The target is an Asp/Glu/Hydantoin racemase from Bacillales.

Target sequence: MRKKVACLHAHYSNIQYIEQAFQSAEDIEILHFVDPGVIQHVSKGSDGLARKVKEQIEWIISCDVDAILITCTNYIALLEDETLFDPSIPIIKIDEPYFESICKQQPQFILFTNPATVEGTMARLHQYAKHQGVSVDVEGKIIEHTFNLIMQGKKEAYDDAILRALHTLSAEEKSISVAQLSMVDAAQRFEDHTAITILHPLKSLVDIVKSTIK

Starting minibinder: MFEVYLRAPKGSKENDKYVKKFEKFLKKYAKKNGMSLSDVVLFPYSFDDDDDDFVFIRFRFDPNK

Folding the sequences together gives this model.
Amino acid sequence: MRKKVACLHAHYSNIQYIEQAFQSAEDIEILHFVDPGVIQHVSKGSDGLARKVKEQIEWIISCDVDAILITCTNYIALLEDETLFDPSIPIIKIDEPYFESICKQQPQFILFTNPATVEGTMARLHQYAKHQGVSVDVEGKIIEHTFNLIMQGKKEAYDDAILRALHTLSAEEKSISVAQLSMVDAAQRFEDHTAITILHPLKSLVDIVKSTIK
Amino acid sequence: MFEVYLRAPKGSKENDKYVKKFEKFLKKYAKKNGMSLSDVVLFPYSFDDDDDDFVFIRFRFDPNK
């Protein structure tokens, strides 16, 4: 009997990345839940957002799933104080397996294309590392003028810009990761052509999900 | 086959545009993967004392033939 994993997204574009990551996992069924409203409520400064996220998770649990994978950083941030929230099934935060891998491979470059995500991601990485008792030696780098390409639907140009940045940074002696799901295709292409490992949020995700649900 | 649930607030022009983009994305993705839309279900959903108006829309896609 296949295990069911619910993915909670804020934006529908993440569906394709999750489907690609799990395409060979025949023992796992993915159910996608998309709720863009959390982004709107965060920007308005609405109260009670943690309660709304809890209610959403409880509804998803009622859909007979074995685990929930959260892909939205705003949802993850709202669940940070989970001492009062004890769900009956595992909640997997997509960035934690990625952070664990970074902590094991330092010093590290962490590449971004979206400036809006840098501060939140780096803060959560440092918090994760502190809880693990690990010092952090990472350098965040923004690939300038690139995020607009994916917003304009210019995926090939977007991937090419990321590949160029990876080639430049691979000449240095630090490990390299990409922080965003949209960057994973370029990272995989780079790995295929160079045999240099690039960390990314999807690299160990399937294995972590499998180990979490048994 | 795959299923996608969308939680959408009711009665907003912005949400109507989002739903159209969402549906377009799903249909394009499904076509690329040999699937077509087989069912759409709308149902109201609220928790106790929740006065937000929204709807869940479930999209189901099945393999062609």

All structures and binding effects described here were predicted by computer, and none was measured.

The thing to know about the first variant, Y5F, is that it left predicted binding about the same. Binder position 5 sits in the first strand, where either ring lay against the target's F33 and W59 and the backbone hydrogen-bonded to its H32 and V34. The tyrosine hydroxyl seemed dispensable, although the binder's E3 lost a backbone hydrogen bond to target H32. The starting design remained the current lead.

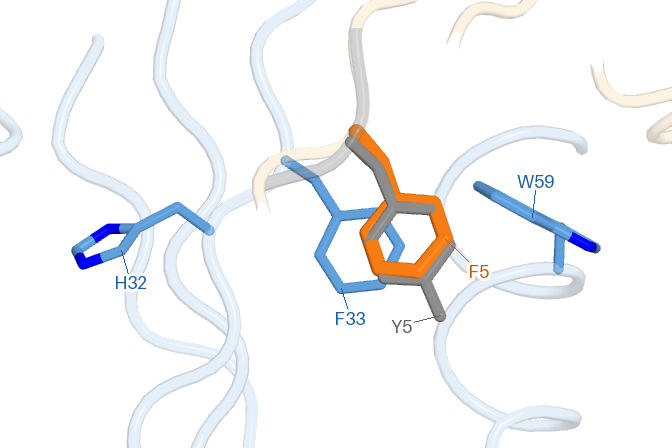
Y5F beside target H32, F33 and W59, with the old side chain in gray, the new one in orange and target residues in blue. Dashes in these pictures mark polar contacts in a single prediction; the discussion ignores those that don't recur across predictions.

F54Y tightened the binder's predicted hold on the target. The phenylalanine, in the third strand, had made no lasting contact, whereas the tyrosine rested against the target's K52, and the binder's D51 gained a salt bridge to the same lysine. A side chain with a polar tip may suit this charged patch better. This variant became the current lead.

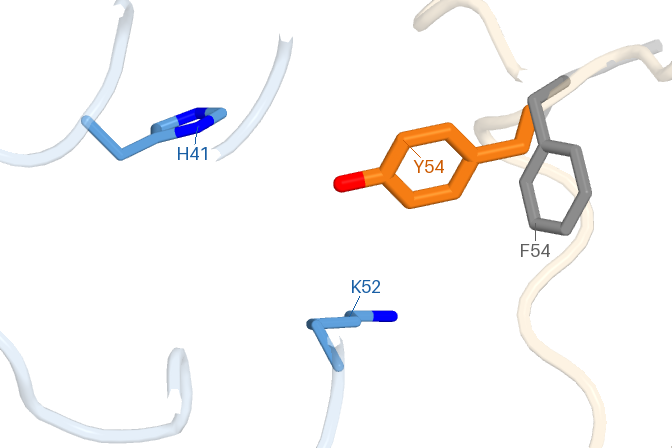
F54Y with target H41 and K52.

The short version for K21E/Y45K: likely worse binding. Binder position 21, in the first helix, only grazed the target's Y12 with either charge. In a binder loop, Y45 had leaned on the target's W59, and lysine did not keep that contact. Losing an aromatic partner for the tryptophan is a plausible cause, but the charge reversal may have contributed too. The pair was dropped.

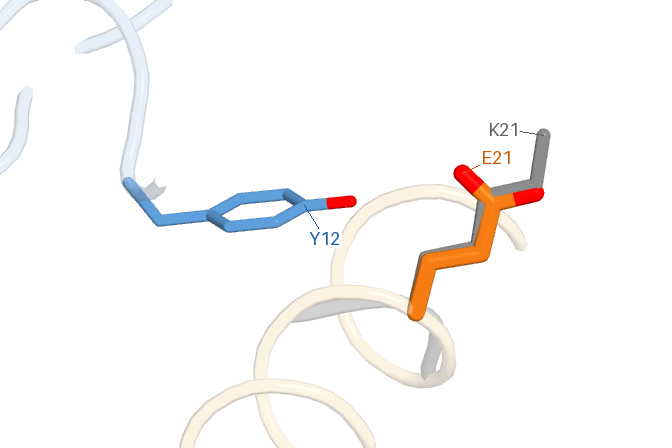
K21E next to target Y12.

V4Q/Y5M was expected to weaken binding severely. In the current lead, these first-strand neighbors covered hydrophobic surface: V4 touched the target's I15 and H32, and Y5 its F33 and W59. The variant could not be placed reliably on the target. Giving up a strand-favoring valine and an aromatic ring together may have undermined the pairing of binder and target strands, and neither replacement was kept.

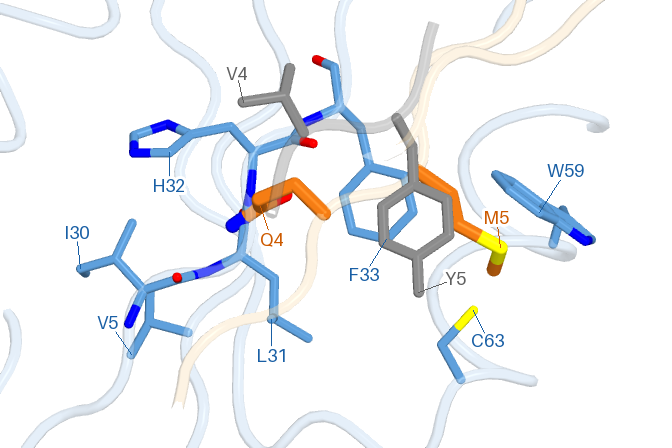
V4Q/Y5M laid onto the earlier design's pose, with target residues including H32, F33 and W59.

F25K weakened the modelled interaction. From the first helix, the binder's F25 had lain against the target's Y12 and S13. With lysine there, the binder adopted a different pose, in which the new positive charge sat near the target's own K4. The ring probably helped seat the helix in a way a flexible, charged side chain could not, and F25 stayed.

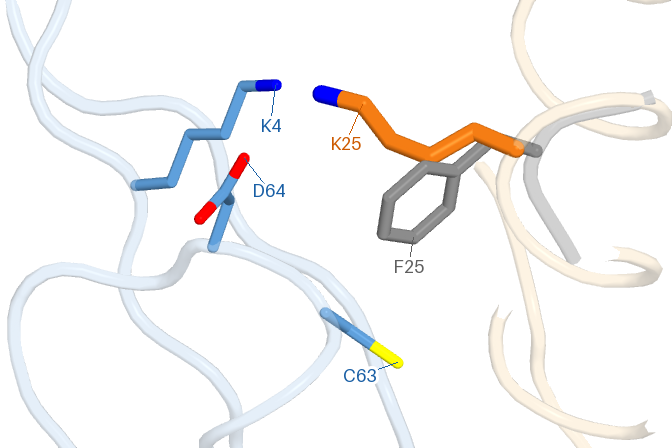
F25K near target K4, C63 and D64, with the old binder laid onto the new pose.

F2N/K21F left the predicted grip far looser than that of the current lead. At the start of the first strand, the binder's F2 had touched the target's I15, E19 and H32, while K21 only brushed target Y12. No trustworthy pose emerged for the variant. A small polar asparagine may be a poor substitute for the ring, though the new phenylalanine on the helix could also be responsible. Both were discarded.

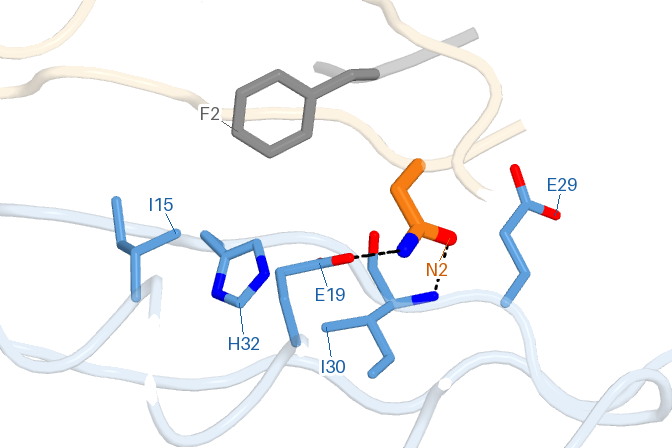
F2N with target residues including I15, E19 and H32.

For F22L, the verdict was likely no change in binding. The phenylalanine, in the binder's first helix, had reached both Y12 and V34 of the target, and leucine kept only Y12. A smaller hydrophobic side chain appeared adequate here, but without a gain the current lead stood.

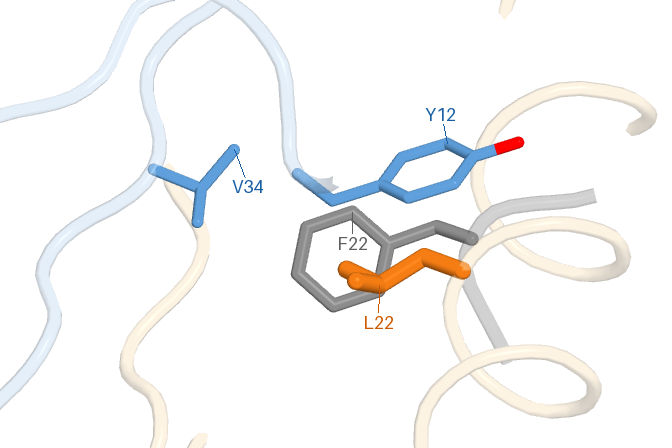
F22L alongside target Y12 and V34.

V4M/F25L was expected to bind much more weakly. It altered both the binder's first strand, where V4 met the target's I15 and H32, and its first helix, where F25 met target Y12 and S13. The modelling settled on no dependable pose. Both new side chains were still hydrophobic, so shape probably mattered at one or both positions. The variant was set aside.

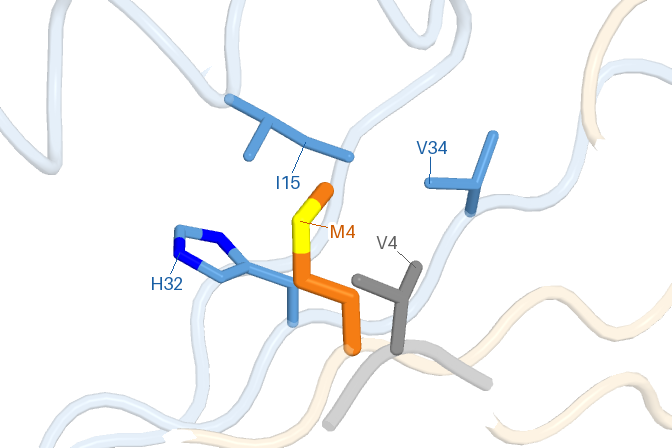
V4M laid onto the earlier design's pose, with target I15, H32 and V34.

The thing to know about R7K/F56W is that it sharply weakened the predicted interaction. The binder's R7, in the first strand, had formed a salt bridge with the target's D35, touched its Q56 and hydrogen-bonded to the backbone of its K52. In the third strand, F56 had rested on target W59. The variant's placement was too uncertain to read new contacts. Lysine keeps arginine's charge but offers fewer hydrogen bonds, and tryptophan may have been too bulky; either could explain the loss. Neither was carried forward.

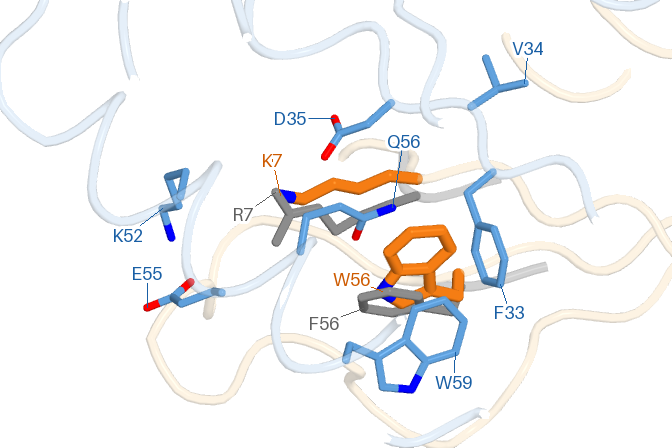
R7K/F56W laid onto the earlier design's pose, with target residues including D35, K52, Q56 and W59.

F2I/N15G gave the binder a firmer predicted hold. Of the target residues that F2 had touched, I15, E19 and H32, isoleucine retained only E19. In the binder's first helix, glycine gave up the hydrogen bond from N15 to target Q40. Elsewhere, binder E3 gained contact with target L31, and binder Y29 lost contact with target E19. These mostly lost contacts do not explain the improvement, though isoleucine's preference for strands might have helped. Both replacements entered the current lead.

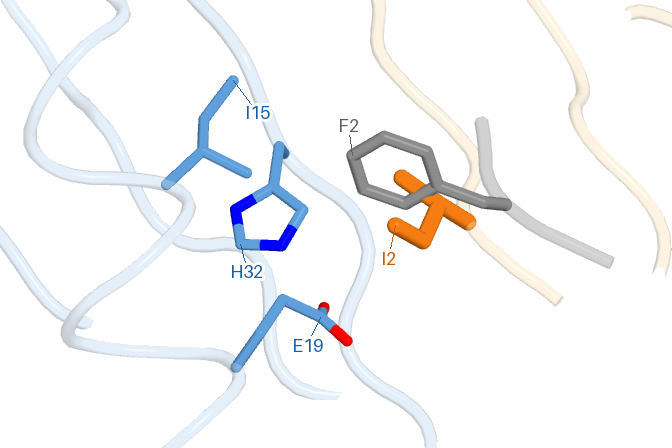
F2I with target I15, E19 and H32.

The short version for F22L/F56I: likely better binding. This time the binder's L22 reached both Y12 and V34 of the target, and I56 kept the contact with target W59. Binder L6 also gained contact with target P36, and binder Y18 with target V34, so the smaller side chains may have let their neighbors settle closer. F22L alone had been neutral, but in an earlier design, so the credit cannot go cleanly to F56I. The pair became part of the current lead.

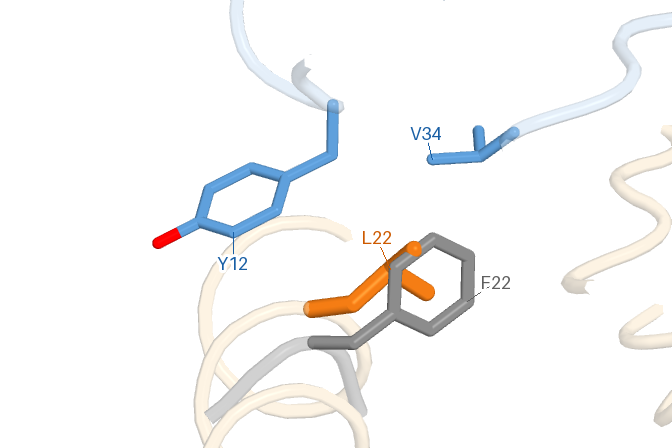
F22L in the F22L/F56I variant, with target Y12 and V34.

S12Y was expected to weaken binding. Neither serine nor tyrosine at this binder loop position stayed in touch with the target, so the contacts offer no explanation. The large ring may have disturbed the loop leading into the first helix, and serine was retained.

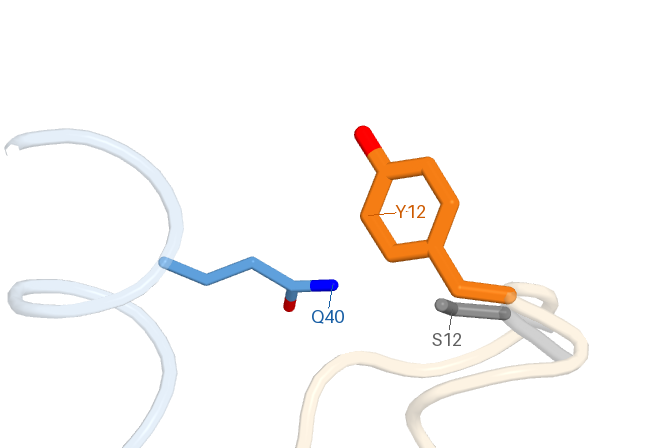
S12Y with target Q40.

L42A/I56L also weakened the modelled interaction. Binder position 42, in the second strand, was away from the interface before and after, and L56 touched the target's W59 just as I56 had. The cause may lie within the binder: alanine removes hydrophobic bulk, and leucine favors strands less than isoleucine does. The current lead was unchanged.

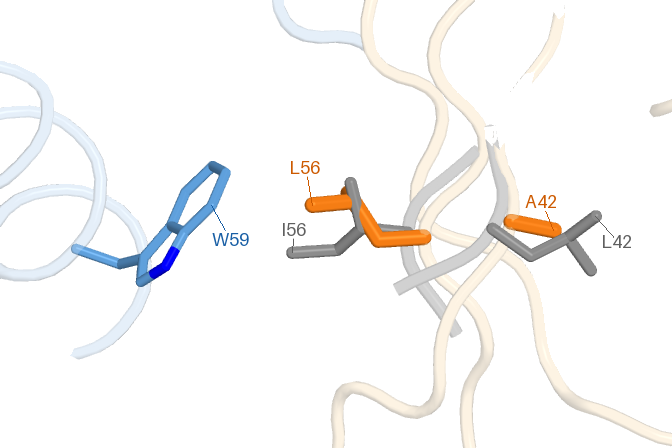
L42A/I56L with target W59.

Y54Q left the predicted hold about as it was. Glutamine in the binder's third strand lost the tyrosine's contact with target K52, and binder Y18 slipped away from target V34. The K52 contact therefore looked dispensable in this design, and polarity at position 54 may have mattered more than the ring. Tyrosine was kept.

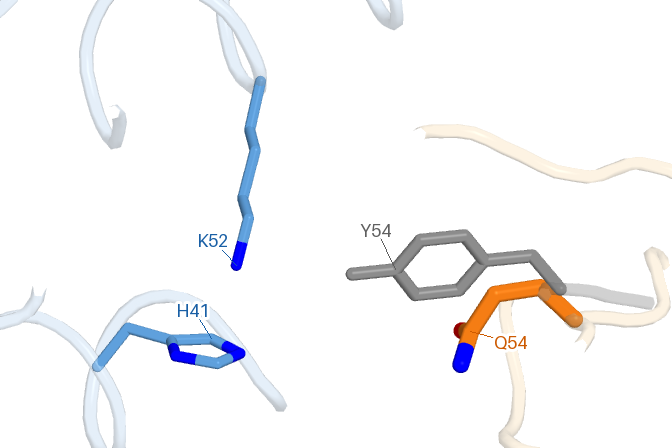
Y54Q with target H41 and K52.

For D48P, the short version was likely no change in binding. The aspartate, in a binder loop, had sat near the like-charged E55 of the target, which proline merely skimmed. Any relief from repulsion may have been small or offset, since binder L6 also lost contact with target P36. The replacement was not adopted.

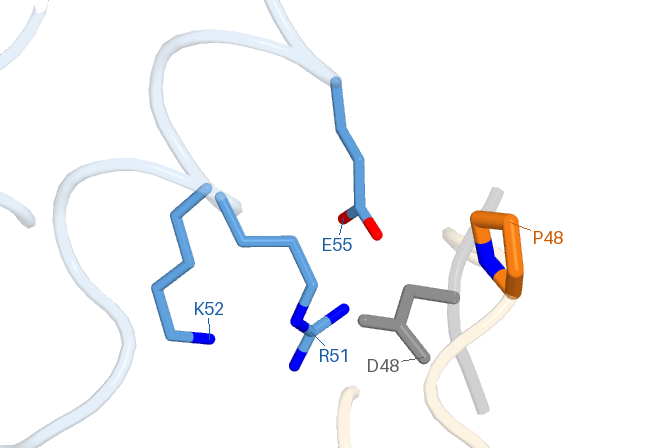
D48P with target R51, K52 and E55.

G15P was expected to reduce binding. Neither residue made a persistent contact with the target from this spot in the binder's first helix. Proline restricts the backbone and lacks an amide hydrogen, so it may have distorted the local structure. Glycine stayed.

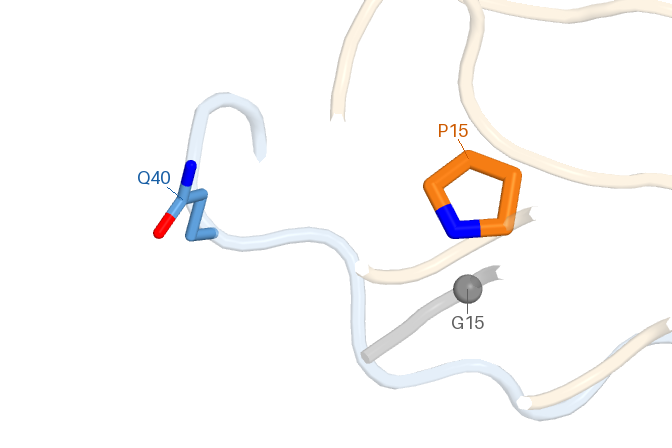
G15P with target Q40.

The thing to know about Y29W/A30G is that it greatly weakened the predicted interaction. In the binder's first helix, tryptophan kept the tyrosine's contact with target Q16 and added one with E19, while position 30 remained clear of the target. However, binder E3 lost contact with target L31, and binder L22 with target V34. The larger ring may have shifted the helix, or glycine may have destabilized it. The variant was rejected.

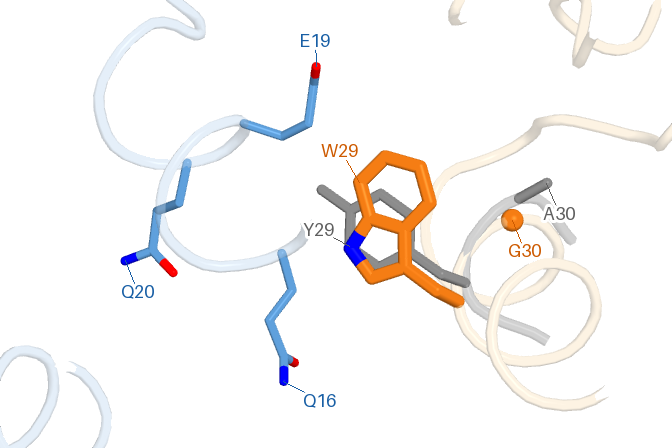
Y29W/A30G with target Q16, E19 and Q20.

The best design overall carried F2I/N15G/F22L/F54Y/F56I. It was predicted to bind far better than the starting design, and its interface was modelled with confidence.

Final sequence: MIEVYLRAPKGSKEGDKYVKKLEKFLKKYAKKNGMSLSDVVLFPYSFDDDDDDYVIIRFRFDPNK

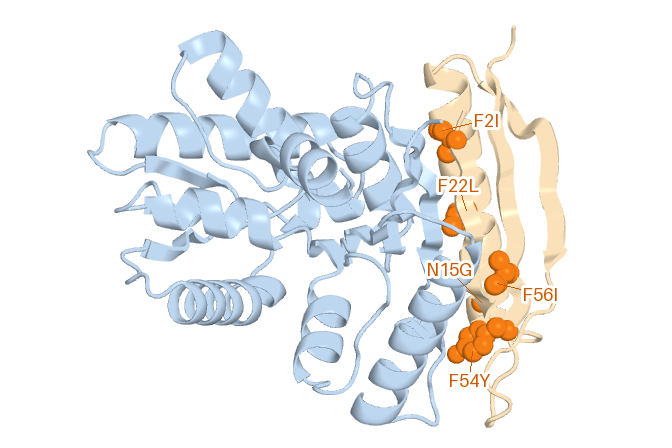
The final complex, with the target in pale blue, the binder in pale orange and side chains that differ from the start as orange spheres.

For this target, the predictions favor a binder strand that pairs with the backbone of target H32 and V34 through binder positions 3, 5 and 7. Along it, the preferred side chains were isoleucine at 2, a compact valine at 4 against target I15 and H32, and tyrosine or phenylalanine at 5 against target F33 and W59. Binder L6 covered target V34 and P36, while R7 formed salt bridges with target D35 and E55 in the final model. Support for I2, V4 and R7 came only from paired replacements.

The predictions also favor a helix with hydrophobic side chains around the target's Y12: phenylalanine at binder position 25, leucine or phenylalanine at 22, and Y18, which was never varied but also hydrogen-bonded to the backbone of target A10 and Y12. Binder Y29 extended this face to target Q16. In the third strand, isoleucine at 56 suited target W59, and tyrosine or glutamine served at 54, near target K52.

The single replacements to avoid, by these predictions, are lysine at binder position 25, proline at 15 and tyrosine at 12. Paired variants add caution about polar residues at 2, longer ones at 4, loss of the ring at 5 or 45, lysine at 7, tryptophan at 29 or 56, and trimming positions 30 or 42. Several of these positions never touched the target, which suggests that preserving the binder's own shape matters alongside the contacts it makes.